Engineer: The binder covers a face of strands and neighbouring loops on a glyoxalase-like domain-containing protein from Bacteroidota.

The target sequence is: MPLGIKQTVPFLTVADTDASLRFYLDGLGFSIVHEWRPRGRIEWCMIRRDEGFLMMQEPAPDYTGTLPEPRGQGVVVIFLCEDALVLYHEARERNIPVSEPFVGNNLWVVSFTDPDGYRIDFESETDVPEETTYTEWLASRNSTL

The starting binder, a 63-residue minibinder, is: SDKTLEELYEEFRKYVKPMLAHNPNIPEDEEVPISQKARIDGKDVTVTFYFSKNGELLKSEVS

A model of the two together, with the target as the first chain:
Amino acid sequence: MPLGIKQTVPFLTVADTDASLRFYLDGLGFSIVHEWRPRGRIEWCMIRRDEGFLMMQEPAPDYTGTLPEPRGQGVVVIFLCEDALVLYHEARERNIPVSEPFVGNNLWVVSFTDPDGYRIDFESETDVPEETTYTEWLASRNSTL
Amino acid sequence: SDKTLEELYEEFRKYVKPMLAHNPNIPEDEEVPISQKARIDGKDVTVTFYFSKNGELLKSEVS
């Protein structure tokens, strides 16, 4: 019988779910799917946009250690999507810090860093040549009409 | 879109129940209320599933 993996869901430890939710919901257009409010505020939640899911949770209430910084070192969460540039433009309109898109391995790459330092990339297929800058690509589109 | 309570519970079982088994933040011997917003029978509601850390559904509430 095959293993039958259904999905992978990243589960992030975050310092402050309210700050993270401002970033992912207000900034990146995610929505809350499930939440846990043991003391009147969200301490764990699951969020989604389309078929992209994340979970996040604050450290245990009795945790006294120091969490590693930056968080998620050596890990990038990558959402493969239909058009990553849509999110780039949304982020610019909402004043969310975002790097200029670039093309790598036939993918547009749009990169974010969340409030805890987790790297979140959105990538979509493109025929635009490698090492083409976003600015060059925009100029070439405007000149082909 | 409208969902039934059963559809919401199945989504909960799929994504949330595994979190409970591995989450040290959740008390071992208390009910764990997990909430989600849904549209049921044309009304926007909040559904809360109460369960044990072992994943047993104890009750549900629609508000």

What is that surface like?

Analyst: The target's strands present the aromatic F11, H34, W36 and W44 along with M46 and M55, bordered by polar Q7 and Q57. The binder meets them with its first helix, a loop and its first strand. All structures and binding effects here are computed, not measured. Each step is compared with the incumbent, the best design so far.

Engineer: The binder's I34, in the first strand, rests against the target's W36 and W44. What does I34R do?

Analyst: It comes out behind in the prediction, with no reliable pose. A long, charged arginine probably suits those tryptophans less well than compact, nonpolar isoleucine.

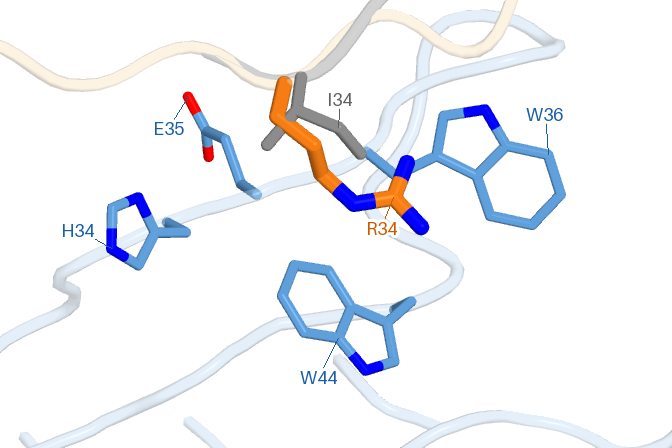
I34R beside target H34, E35, W36 and W44, with the old side chain gray, the new one orange and target residues blue. Each close-up shows one of several predicted models, with close polar atoms joined by dashes; some don't hold up in repeat predictions, and the text doesn't count them.

Engineer: In the binder's loop, N23 hydrogen-bonds to target Q57, while N25 touches Q57 and A60 and bonds to the backbone of E58. What about N23H with N25V?

Analyst: The pair is less likely to bind, by the model, and its placement is uncertain. Two small amides change at once, so this step cannot apportion the blame.

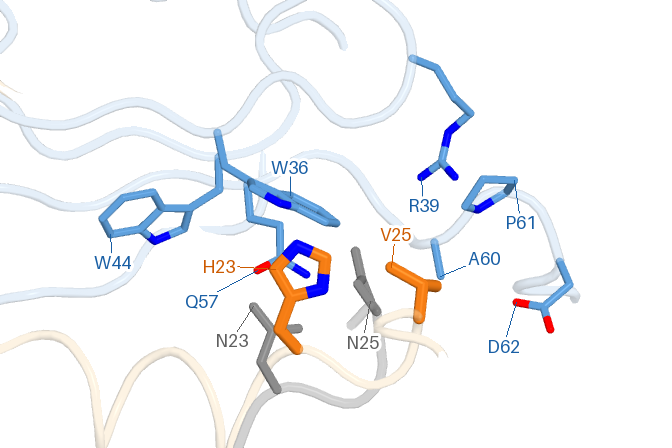
N23H and N25V with target residues including W36, Q57 and A60.

Engineer: The binder's helix sets M19 against target F11, W44 and M55. How does M19A fare?

Analyst: Predicted affinity is lower, and no dependable pose emerges. Alanine is presumably too short to fill the hydrophobic space that methionine reaches.

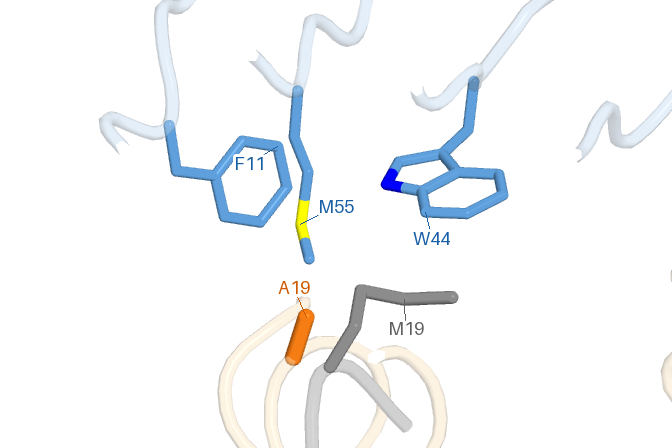
M19A with target F11, W44 and M55.

Engineer: And N25T, at the binder asparagine that meets target Q57, E58 and A60?

Analyst: It falls behind in the prediction, without a trustworthy pose. Threonine can still hydrogen-bond, but its shorter reach and branching next to the backbone may fit this loop poorly.

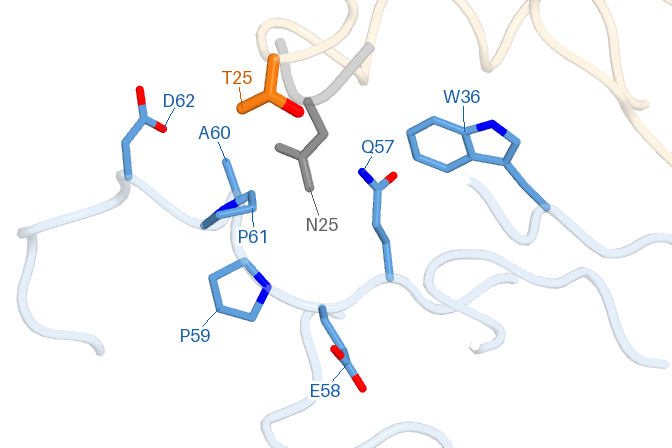
N25T near target Q57, E58 and A60.

Engineer: Next, N25D at that same site comes with K14M, where the binder's helix only grazes target K6.

Analyst: Predicted affinity is about unchanged, so the incumbent stays. M14 lies against K6, while D25 sits near the target's D62, a like charge. Binder M19 trades target F11 for W36, binder Y15 and H22 pick up M55 and F11, and binder V16 leaves H34. Aspartate may be tolerable because it keeps asparagine's shape, or gains may offset losses.

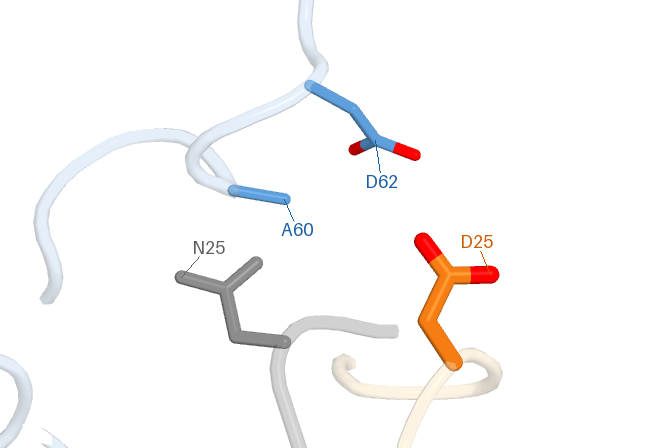
N25D with target A60 and D62.

Engineer: What does N25V do alone, replacing the amide that bonds to the target's E58 backbone?

Analyst: By the model, it is less likely to bind, and the pose is unresolved. Valine branches like threonine, which suggests that this shape is unwelcome here.

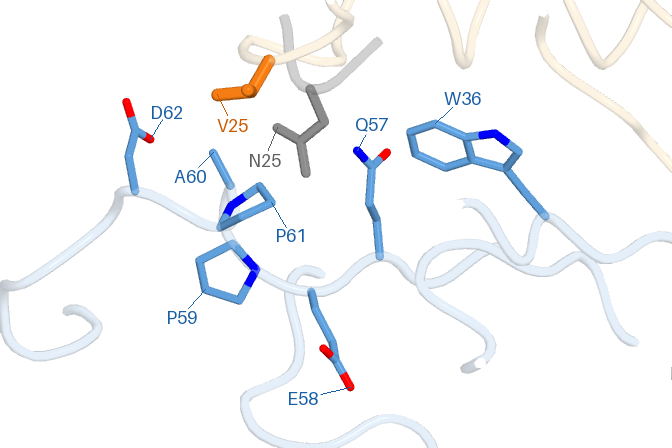
N25V near target Q57, E58 and A60.

Engineer: What about N23I, at the binder's hydrogen-bond partner for target Q57?

Analyst: That mutation comes out behind in the prediction and yields no firm pose. Isoleucine cannot make the side-chain bond and is bulkier, and either could matter.

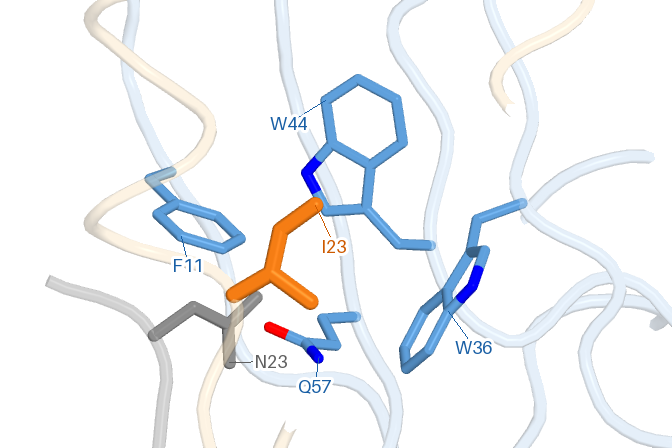
N23I with target F11, W36, W44 and Q57.

Engineer: Binder V16 touches target H34 and W44, and binder I26 touches W36. How do V16I and I26L do together?

Analyst: They come out about level in the prediction and are not kept. L26 still covers W36, but I16 has no lasting contact. Binder Y15, M19 and H22 shift as they did with K14M and N25D. Binder N25 loses Q57 and its bond to E58, so that bond appears dispensable in this arrangement.

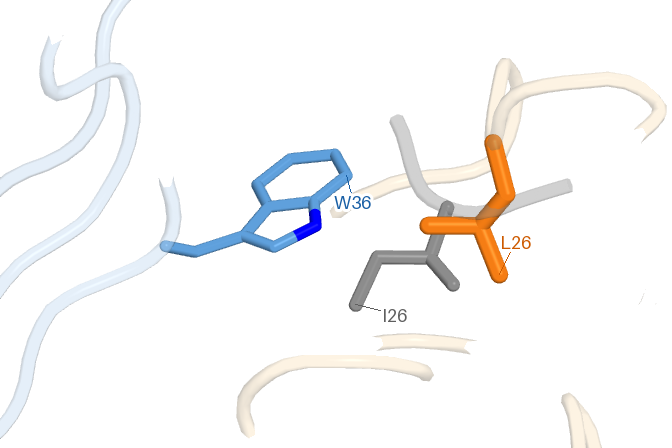
I26L beside target W36.

Engineer: F51W and S63N change the binder's second and third strands, where neither original residue keeps contact with the target. What happens?

Analyst: The pair comes out ahead in the prediction and becomes the incumbent. Neither new residue holds a target contact either. Elsewhere, binder I34 gains target H34, binder Q36 gains V33, and binder V16 loses H34. An indirect change in how the binder sits is possible, but the contacts give no clear explanation, and neither mutation can be credited alone.

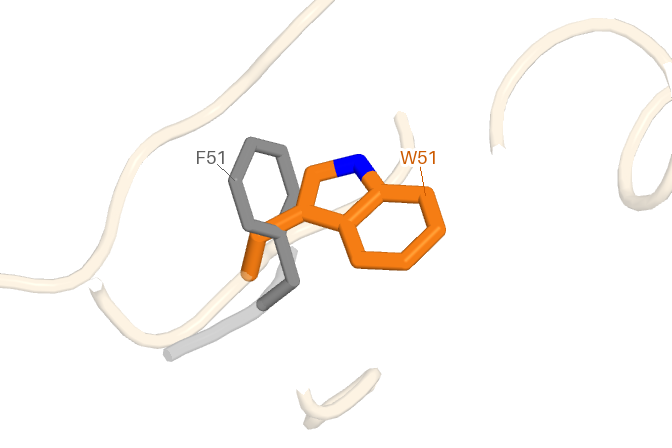
F51W, with no target residue near enough to be drawn.

Engineer: In this incumbent, F12 on the binder's helix leans on target H34. What does F12A do?

Analyst: Predicted affinity is much higher, and F12A joins F51W and S63N in the incumbent. A12 only brushes H34, and binder Q36 lets go of target V33. Since no contact is gained, the ring may have been crowding the interface or the binder's own fold, though that is conjecture.

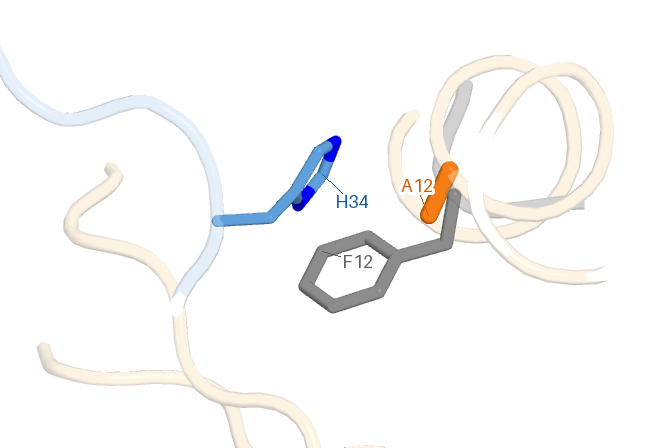
F12A beside target H34.

Engineer: Binder I34 now spans target H34, W36 and W44. What about I34N?

Analyst: It is far less likely to bind, by the model, and cannot be placed with confidence. Asparagine is not much smaller, so putting a polar amide against the rings is the likely problem.

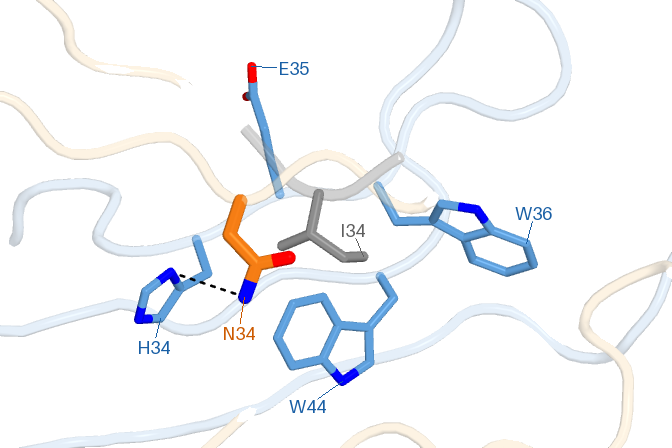
I34N with target H34, E35, W36 and W44.

Engineer: N25H comes with Q36M. Binder N25 still meets target Q57, E58 and A60, and binder Q36 lies against H34.

Analyst: This pair trails in the prediction. M36 keeps H34, while H25 rests on A60 and P61, without Q57 or the bond to E58. Binder P27 loses target W36, binder M19 moves from F11 to W36, and binder H22 reaches F11. The histidine may displace the loop, but the methionine could contribute too.

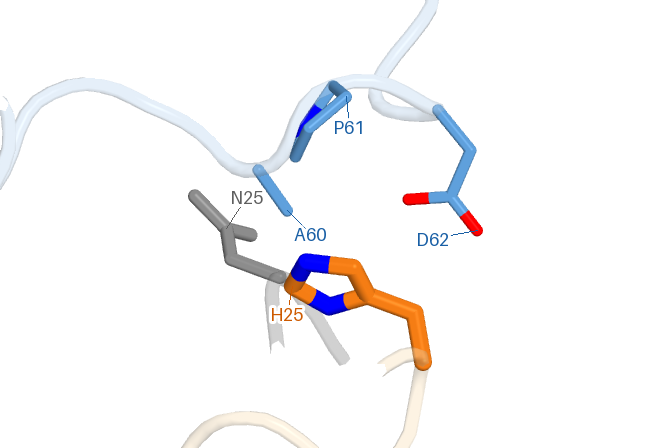
N25H with target A60, P61 and D62.

Engineer: How does N23H do alone, at the binder asparagine bonded to target Q57?

Analyst: Predicted affinity is much lower. H23 keeps a hydrogen bond to Q57 and lies against both Q57 and W36. However, binder N25 loses Q57 and E58, and binder P27 comes off W36. The larger ring seems to unsettle its neighbours, so preserving the bond is not enough.

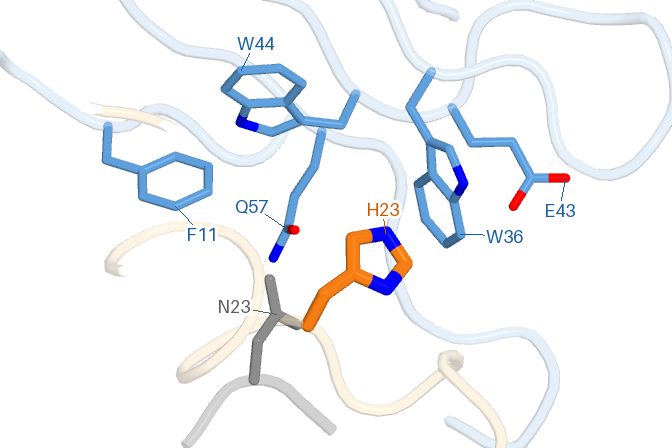
N23H with target residues including W36 and Q57.

Engineer: And I34A, shortening the binder side chain that touches target H34, W36 and W44?

Analyst: It lands far behind in the prediction, with no credible pose. Alanine is nonpolar, so the site apparently needs volume as well as hydrophobicity.

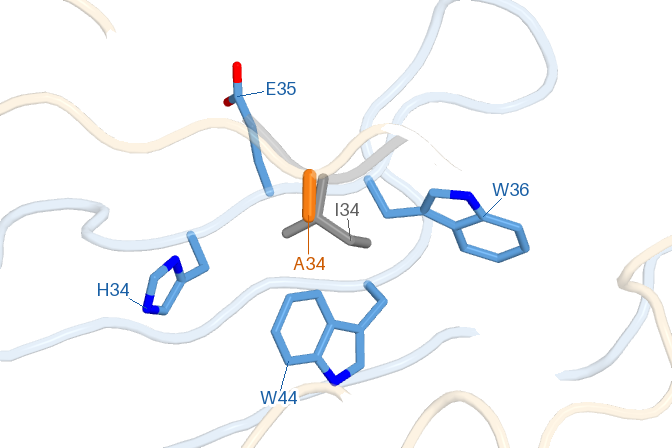
I34A with target H34, E35, W36 and W44.

Engineer: Binder Y15 hydrogen-bonds to target Q7 and lies against Q7, V9, M46 and M55. What if Y15R comes with I34M, at the contact with H34, W36 and W44?

Analyst: The model makes that much less likely to bind. R15 keeps M46 but shifts to V33 and H34, bonding to H34 and approaching the like charge of target R48. M34 holds both tryptophans but not H34, and binder P27 loses W36. Lost tyrosine packing and charge repulsion are plausible causes, though the two mutations cannot be separated.

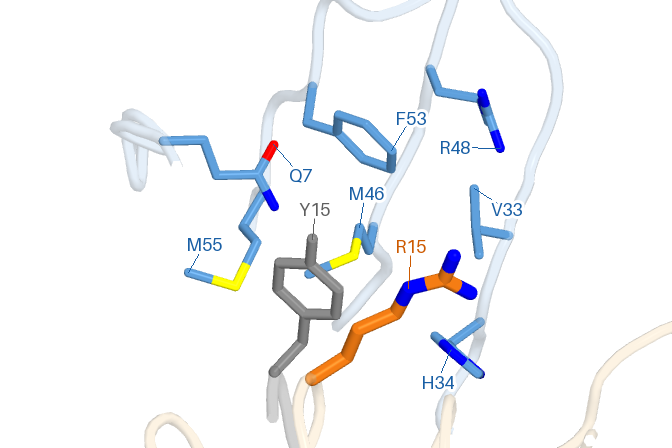
Y15R with target residues including Q7, H34, M46 and R48.

Engineer: What about I26Q with I34Q? Both binder isoleucines touch target W36, and I34 also meets H34 and W44.

Analyst: Predicted affinity drops sharply, and the pose is left in doubt. Two polar amides probably make poor cover for the tryptophans. That agrees with I34N, but says little about position 26 alone.

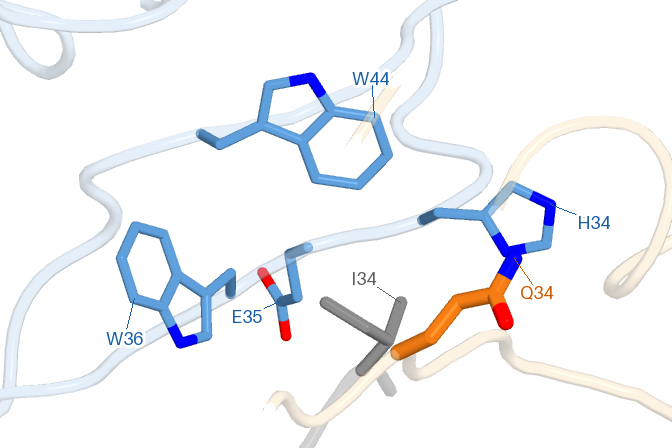
I34Q with target H34, E35, W36 and W44.

Engineer: Which design is best overall?

Analyst: The one carrying F12A, F51W and S63N. It comes out far ahead of the start in the prediction, with a confidently modelled interface.

Its sequence is: SDKTLEELYEEARKYVKPMLAHNPNIPEDEEVPISQKARIDGKDVTVTFYWSKNGELLKSEVN

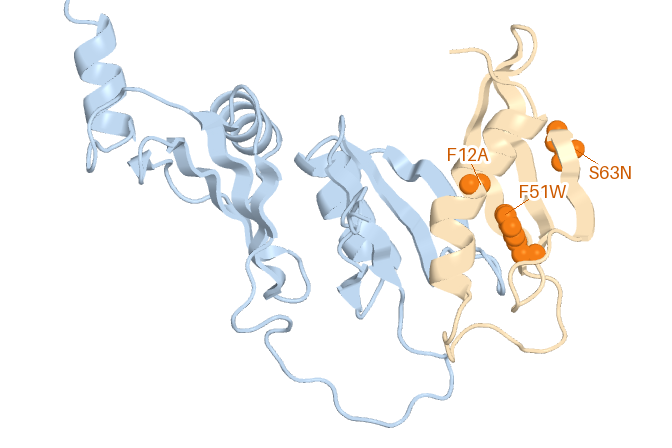
The final complex, with the target pale blue, the binder pale orange and side chains that differ from the start as orange spheres.

Engineer: So what does this target want from a binder?

Analyst: The predictions favor nonpolar cover for its aromatic patch. Binder I34 fits against target H34, W36 and W44, and binder M19 reaches F11 and W44. Binder I26, P27 and V32 surround W36, with leucine apparently tolerated at 26. Binder Y15 covers target V9, M46 and M55 while bonding to Q7, and binder S35 pairs backbone to backbone with target E35.

At the polar edge near target Q57 and E58, they favor asparagine at binder positions 23 and 25. Near target H34, they prefer alanine to phenylalanine at binder position 12. Binder W51 and N63 are favored as a pair, without direct contact.

The predictions argue against small, polar or charged residues at binder position 34, alanine at 19, histidine or isoleucine at 23, and threonine or valine at 25. Arginine at 15 and histidine at 25 are also suspect, though each appears only alongside another mutation.